# A nanobody at a mixed polar and hydrophobic site

A protein surface that combines acidic and basic side chains, exposed hydrophobic groups and open loop backbone poses a problem of placement: a binder must cover the nonpolar patches while giving a partner to each polar group it buries. Here that surface belongs to a ribosomal L7Ae/L30e/S12e/Gadd45 family protein from a Nanoarchaeota archaeon. Every structure and effect described is computed rather than measured.

Target: MSLTELKKALKEKTITFGTEKTLKMLRDGKAKKVFISSNCPEATKETIEYYVKLNNIDLIKLRIPNDEIGLTCKKQFGISVLCY

Starting nanobody: QVQLVESGGGVVQTGDSLMLSCTVSGHTFSTYDMGWFRQTPRKQREFVAAILRRGGIAIYGNSVKGRFTVSRDNAKNMVYLRMNSLKPEDTAVYFCAVIADASSPDELLEGAAYWGQGTQVTVSS

This is the structural model for those sequences.
């Protein structure tokens, strides 16, 4: 379910990858949906949760780690946070 | 939680070699890309080297390429940085970190999480 949603977003949306870029999108009111990895750092998760709640944005907590998200997104590195 | 402890820093002479170690606690070590960074008092932390979780691929900053070698031992949860041909401009506090996300090499610093406390390297003329 949630991995399918990520794969659909990869096909249909312009994705912003990374924690800092996603936080900037959230602060600027430009994020519509945020995905985080199962092993997302706790401090990062808490900060993301604060902003998504403040801005009423959907947060998808993926059940796969950053390593596998990176592979799914065809990135050389792991991905813990992404948004559109 | 993940904790990182750097060791091996010290005072050395120009041209010397030094090996830094980073011990990483936690079960997530094998899923993370790992990095070394450094900082002088007047500058932001800069990227030094990274070792990816898969394939043993190493990435180096331009100023250290050919002189530094990064490696990891997943069985021991250790990351190493061997620094050869040290120069005074290598003087810095060296940090080990987990690289939690990046989409390109330019993003390695901003993708770093779970920082160690740092170890000082001082290279005398």
């Amino acid at each position: 379910m949630s991995l399918t949603e990520l794969k659909k977003a990869l096909k249909e949306k312009t994705i912003t990858f990374g924690t800092e870029k996603t936080l900037k999108m959230l602060r600027d009111g430009k994020a519509k949906k945020v995905f985080i990895s199962s092993n997302c750092p706790e401090a990062t998760k808490e900060t993301i949760e604060y902003y998504v709640k403040l801005n009423n944005i959907d947060l998808i907590k993926l059940r796969i780690p950053n390593d596998e998200i990176g592979l799914t997104c065809k990135k050389q590195f792991g991905i813990s946070v992404l948004c559109y | 939680q993940v904790q990182l402890v750097e060791s091996g820093g010290g005072v050395v002479q120009t041209g010397d070699s030094l090996m830094l170690s980073c011990t990483v606690s936690g079960h997530t070590f094998s899923t993370y890309d790992m990095g070394w960074f450094r900082q002088t008092p007047r500058k932001q932390r800069e990227f030094v080297a990274a070792i990816l979780r898969r394939g043993g691929i190493a990435i180096y900053g331009n100023s250290v390429k050919g002189r530094f070698t990064v490696s990891r031992d997943n069985a021991k949860n250790m990351v190493y940085l061997r620094m050869n041909s040290l120069k005074p401009e290598d003087t810095a506090v060296y940090f080990c970190a987990v690289i939690a996300d990046a989409s390109s090499p330019d993003e390695l610093l901003e993708g770093a999480a779970y920082w160690g406390q740092g170890t000082q390297v001082t290279v005398s003329s």

Numbering is sequential along each chain and follows no antibody scheme. All substitutions are in the nanobody. Each mutant is built from, and compared with, the best design so far, called the incumbent.

## 1. D101Y and S104P

The D101Y/S104P mutant is predicted to be a far weaker binder than the starting design. In CDR3, Asp101 lies against target Gly18, Ile79 and Ser80 and hydrogen-bonds to Thr19 and the Val81 backbone, whereas Ser104 only grazes target Phe77. The mutant has no reliable pose. Tyrosine probably cannot reproduce that compact polar network, though proline may also distort the loop.

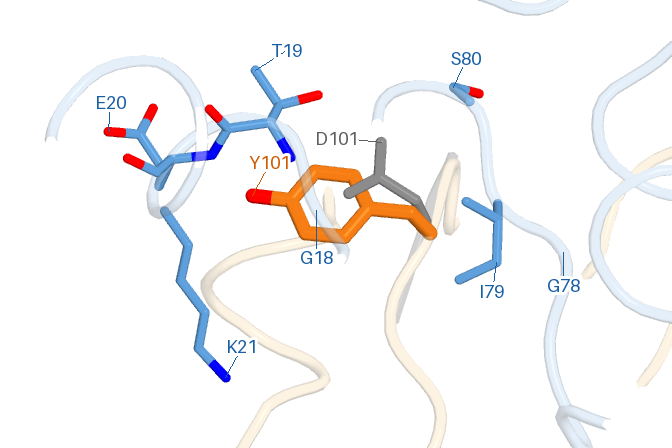
D101Y laid onto the earlier pose near target Gly18, Thr19 and Ser80, with the old side chain gray, the new one orange and target residues blue. Only one of the repeated predictions is pictured each time, with dashes for its possible hydrogen bonds; some don't hold up in repeat predictions, and the text doesn't count them.

## 2. I59L, P105Y and Y114R

With I59L, P105Y and Y114R in place, modelled engagement of the target is worse than the incumbent's. Ile59 of CDR2 and Pro105 of CDR3 both rest on target Phe77, and Tyr114 covers target Pro41. Three nonpolar contacts are altered at once and the docking becomes uncertain, so no single cause emerges.

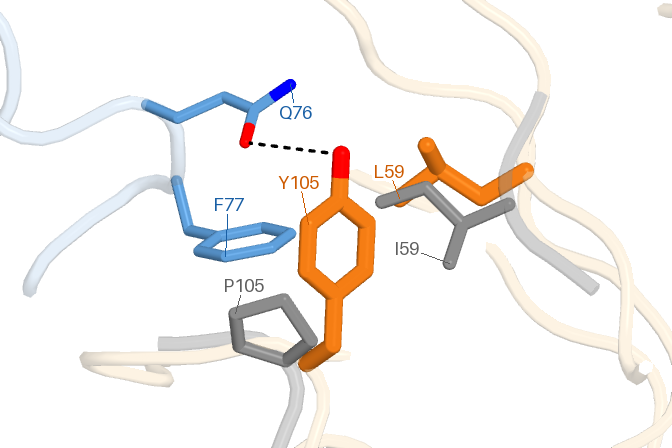
I59L and P105Y beside target Gln76 and Phe77.

## 3. S103D

With S103D, the nanobody likely ranks above the incumbent as a binder. Ser103 simply touches target Lys75. Aspartate forms salt bridges with both Lys21 and Lys75 and meets Phe17, while the nanobody's Asp101 gains packing against target Thr19. A carboxylate between two lysines plausibly explains the gain, and this mutant becomes the incumbent.

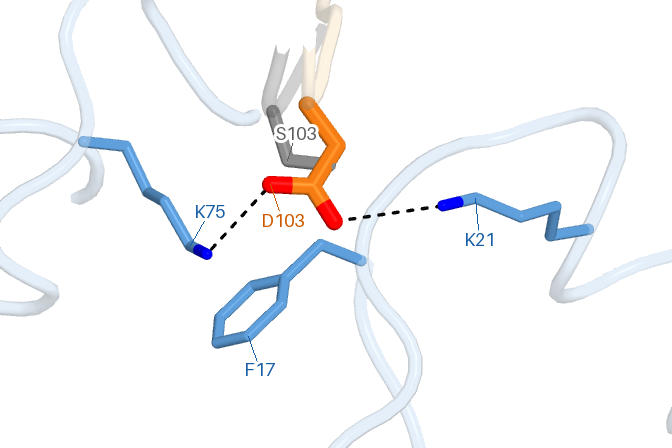
S103D with target Phe17, Lys21 and Lys75.

## 4. D103E and Y114F

Together, D103E and Y114F are predicted to reduce affinity. Glu103 retains both bridges to the target lysines, and Phe114 still covers target Pro41. Elsewhere, the nanobody's Arg53 loses its salt bridge to target Asp67, which Thr31 now touches. The more flexible glutamate may cost more to hold in place, but the missing tyrosine hydroxyl could also matter.

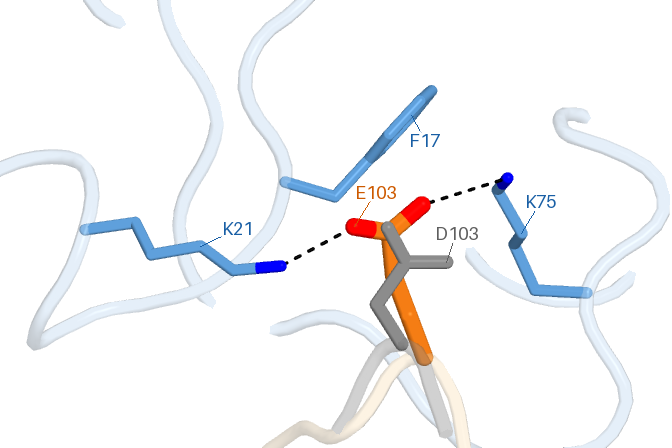
D103E with target Phe17, Lys21 and Lys75.

## 5. D101R

Setting D101R against the incumbent gives the incumbent a large predicted advantage in binding. Asp101 hydrogen-bonds to the backbone of target Thr19, Ser80 and Val81; with arginine, no dependable pose remains. This lone substitution isolates the position. As with tyrosine, a bulky residue lacking the carboxylate seems unable to satisfy this cluster of backbone groups.

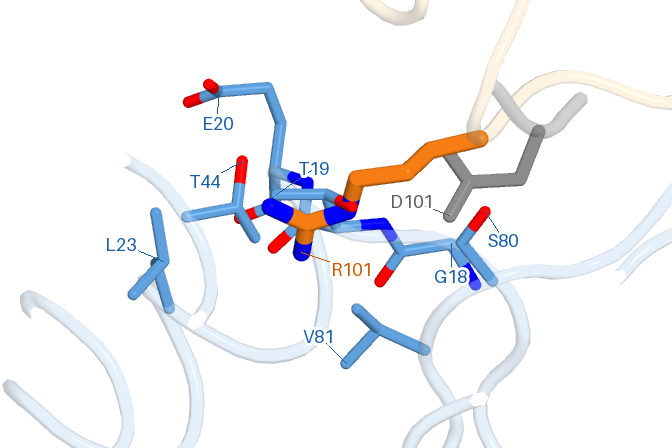
D101R laid onto the earlier pose near target Thr19, Ser80 and Val81.

## 6. Y32F and E107D

Built from the incumbent, the Y32F/E107D mutant is expected to be the stronger binder. In CDR1, Phe32 lies against target Asn39 and Asn66 just as tyrosine does, and Asp107 in CDR3 keeps the glutamate's salt bridge to target Lys21. These unchanged contacts do not explain the gain. Both substitutions are carried forward.

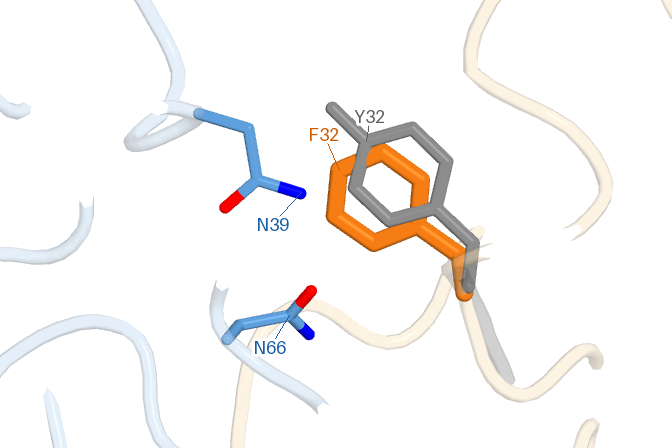
Y32F beside target Asn39 and Asn66.

## 7. S104R

The S104R mutant is predicted to bind about as well as the incumbent. Serine and arginine alike only brush target Phe77, suggesting that this position has room for a long side chain but little use for it. Serine stays.

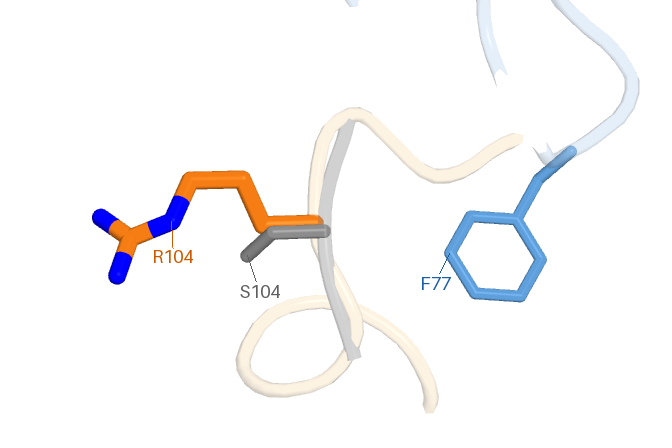
S104R near target Phe77.

## 8. R53K and L108I

With R53K and L108I, the target is engaged less well in the model. Lys53 in CDR2 preserves the salt bridge to target Asp67, and Ile108 in CDR3, like leucine, contacts target Phe77. The contacts offer no explanation, although isoleucine's earlier branch point might fit the ring less comfortably.

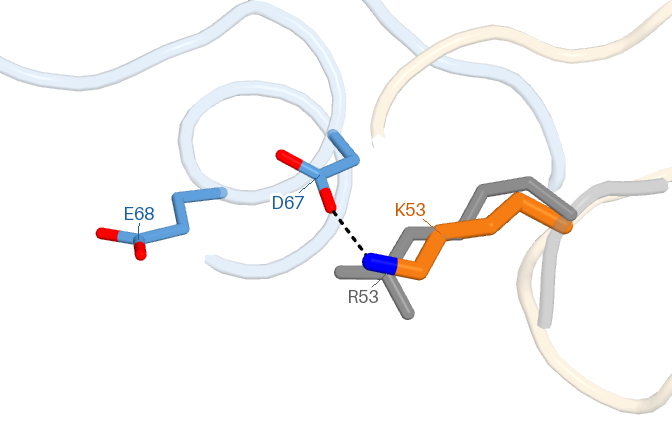
R53K near target Asp67 and Glu68.

## 9. I59R, I99L and A102F

Carrying I59R, I99L and A102F, the nanobody likely ranks far below the incumbent as a binder. Ile59 and Ala102 both contact target Phe77, Ala102 also pairs backbone to backbone with target Gly78, and Ile99 scarcely reaches target Asn66. The mutant cannot be placed with confidence. Crowding by phenylalanine and a new charge beside the target's ring are both plausible causes.

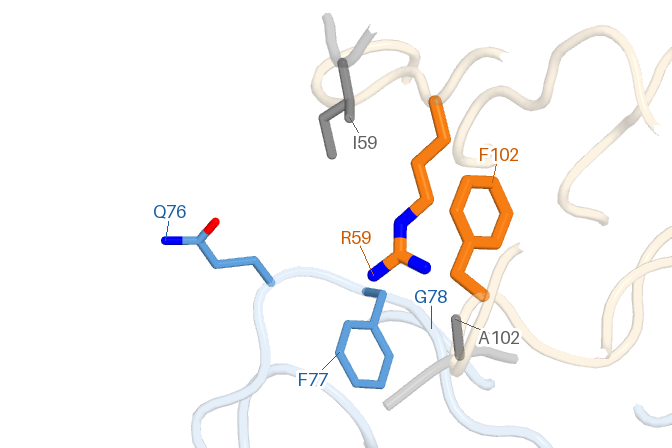
A102F and I59R near target Gln76, Phe77 and Gly78.

## 10. D33Y and P105F

The pair D33Y and P105F is computed to reduce affinity sharply. Asp33 of CDR1 hydrogen-bonds to the backbone of target Gly78, and Pro105 lies on target Phe77. No convincing pose survives. Two aromatic rings may overfill this region while removing both a polar contact and proline's restraint on the loop.

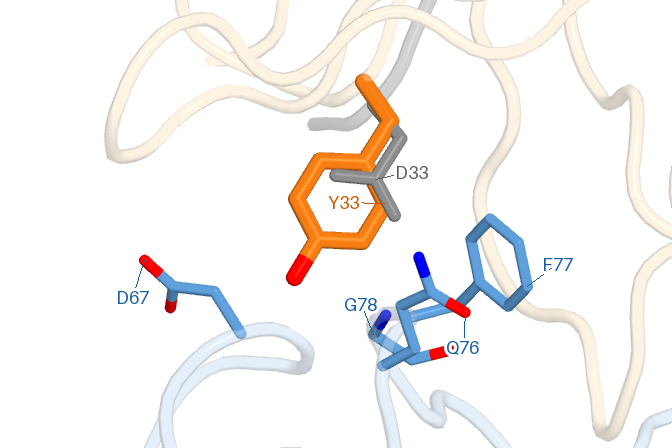
D33Y near target Asp67, Phe77 and Gly78.

## 11. I57S

I57S against the incumbent is roughly a tie in predicted binding. Neither residue at this CDR2 position holds a steady contact with the target. Other contacts shift, including loss of the bridge between the nanobody's Arg53 and target Asp67, which hints that this bridge is dispensable. Isoleucine stays.

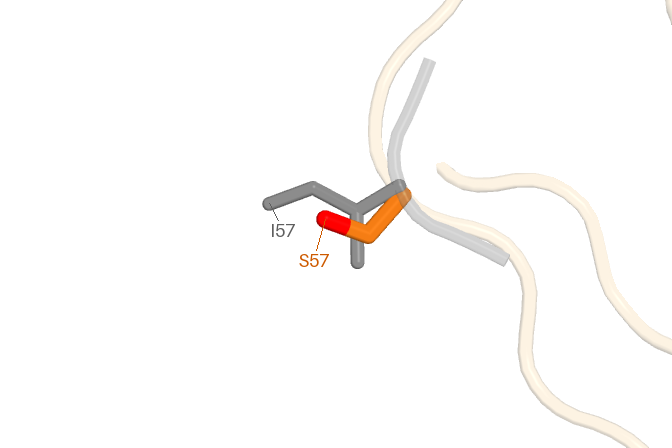
I57S, with no target residue close enough to be drawn.

## 12. R53A and A100D

The R53A/A100D mutant is expected to be much the weaker binder. Ala53 lets go of target Asp67. In CDR3, Asp100 gains hydrogen bonds to target Thr19 and Ser80 but gives up alanine's contacts with Pro41 and Asn66. Its neighbor Asp101 loses packing and its bond to the target's Val81 backbone. The adjacent carboxylates may compete for one site, though the effect of R53A is not separated.

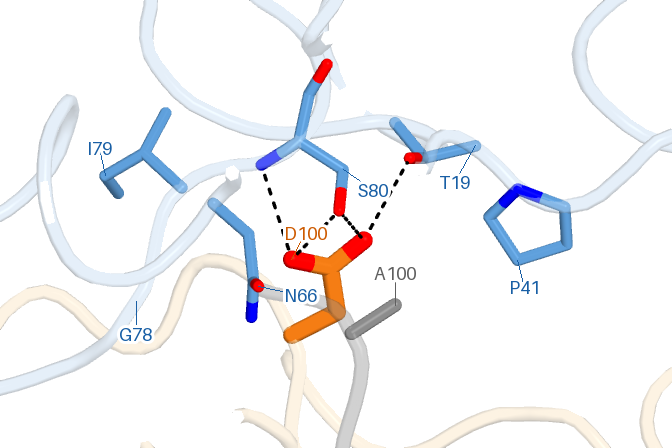
A100D among target Thr19, Pro41, Asn66 and Ser80.

## 13. D33M, D103R and Y114W

D33M, D103R and Y114W together are predicted to engage the target far worse. Methionine cannot match Asp33's hydrogen bond to target Gly78, arginine reverses the charge that pairs with target Lys75, and tryptophan enlarges the ring over target Pro41. The pose becomes unreliable. Repulsion at position 103 is a likely contributor.

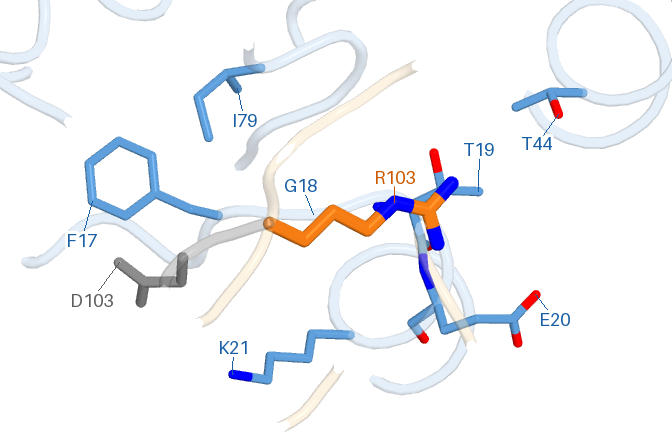
D103R laid onto the earlier pose near target Phe17, Glu20 and Lys21.

## 14. T31H, D33L and A100N

With T31H, D33L and A100N, the expected rank as a binder is far below the incumbent's. His31 trades a hydrogen bond to target Asn39 for one to Asp67. Asn100 keeps alanine's contacts and adds a bond to target Thr19. Leu33 touches target Phe77 but forfeits the Gly78 bond, and the nanobody's Leu52 slips off Phe77. The new contacts apparently fail to repay the losses.

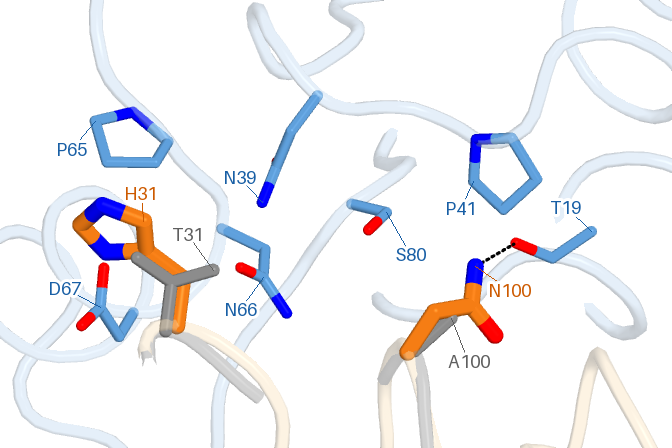
A100N and T31H near target Thr19, Asn39, Pro41 and Asp67.

## 15. R54V, S104K and Y114E

The combination of R54V, S104K and Y114E is about neutral for predicted affinity. Val54 abandons arginine's salt bridges to target Asp67 and Glu68 and its contact with Leu71. Lys104 only skims target Phe77, and Glu114 still touches target Pro41. These CDR2 bridges may be worth little, unless other changes compensate. The incumbent stands.

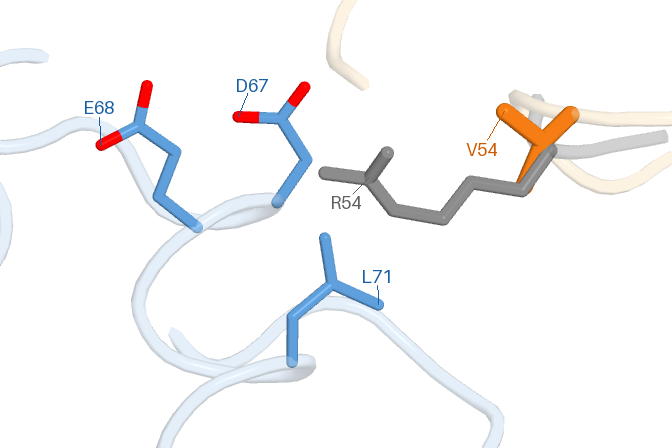
R54V near target Asp67, Glu68 and Leu71.

## 16. R53S, S104R and A112V

Compared with the incumbent, the R53S/S104R/A112V mutant has the predicted advantage in binding. Ser53 replaces the salt bridge to target Asp67 with a hydrogen bond, and the nanobody's Arg54 gains bonds to the backbone of target Lys75 and Gln76. Arg104 sits near the like charge of target Lys21, while position 112 still makes no steady contact. A smaller residue at 53 may let CDR2 settle better, but this is not isolated. All three are carried forward.

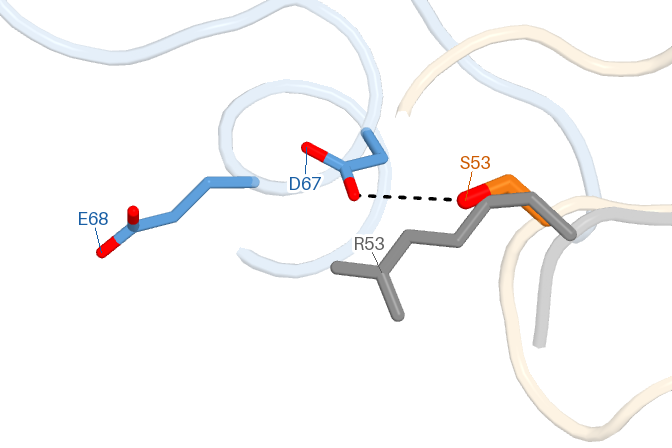
R53S near target Asp67 and Glu68.

## 17. A102G, R104S and L108F

The A102G/R104S/L108F mutant is modelled as by far the weaker binder. Gly102 keeps the backbone bond to target Gly78 but loses alanine's contact with Phe77, which Phe108 still touches and Ser104 barely reaches. The nanobody also loses the links from Ser53 to target Asp67 and from Glu110 to target Lys21. Glycine may leave a gap and loosen CDR3, though the other substitutions could contribute.

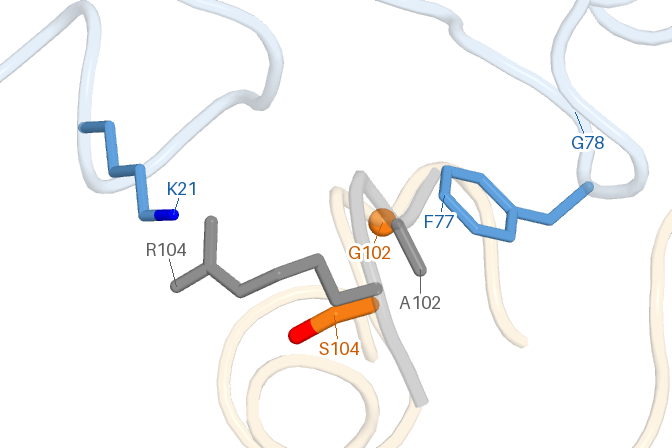
A102G and R104S near target Lys21, Phe77 and Gly78.

## What the target asks of a binder

The best design is mutant 16, which carries Y32F, R53S, S103D, S104R, E107D and A112V. It has a confidently modelled interface and is predicted to bind far better than the starting nanobody.

Final nanobody: QVQLVESGGGVVQTGDSLMLSCTVSGHTFSTFDMGWFRQTPRKQREFVAAILSRGGIAIYGNSVKGRFTVSRDNAKNMVYLRMNSLKPEDTAVYFCAVIADADRPDDLLEGVAYWGQGTQVTVSS

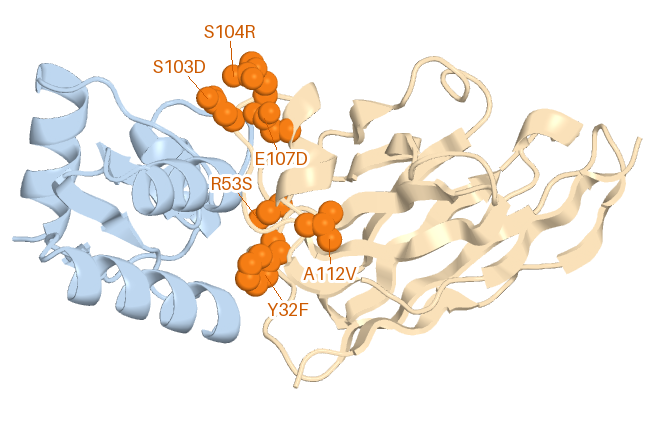
The final complex, with the target pale blue, the nanobody pale orange and side chains that differ from the start as orange spheres.

The predictions favor a compact, acidic CDR3. The firmest evidence is for Asp101, held against target Thr19, Ser80 and Val81, and for Asp103 beside target Lys75. Asp107 and Glu110 pair with target Lys21. Small alanines at 100 and 102 accompany backbone bonds to the target, and Asp33 bonds to target Gly78; every mutant altering these three fares much worse, though always with other substitutions present.

Target Phe77 is surrounded by the nanobody's Leu52, Ile59, Ala102, Pro105 and Leu108, and no tested change to this aliphatic shell appears in an improved design. At the edges, Phe32 against target Asn39 and Asn66 and Ser53 against target Asp67 belong to favored combinations, while positions 57 and 104 look tolerant.

The predictions argue against bulk or positive charge at 101, charge reversal at 103, and extra aromatic rings around target Phe77. They also warn that an added hydrogen bond or a conserved salt bridge does not guarantee a better fit.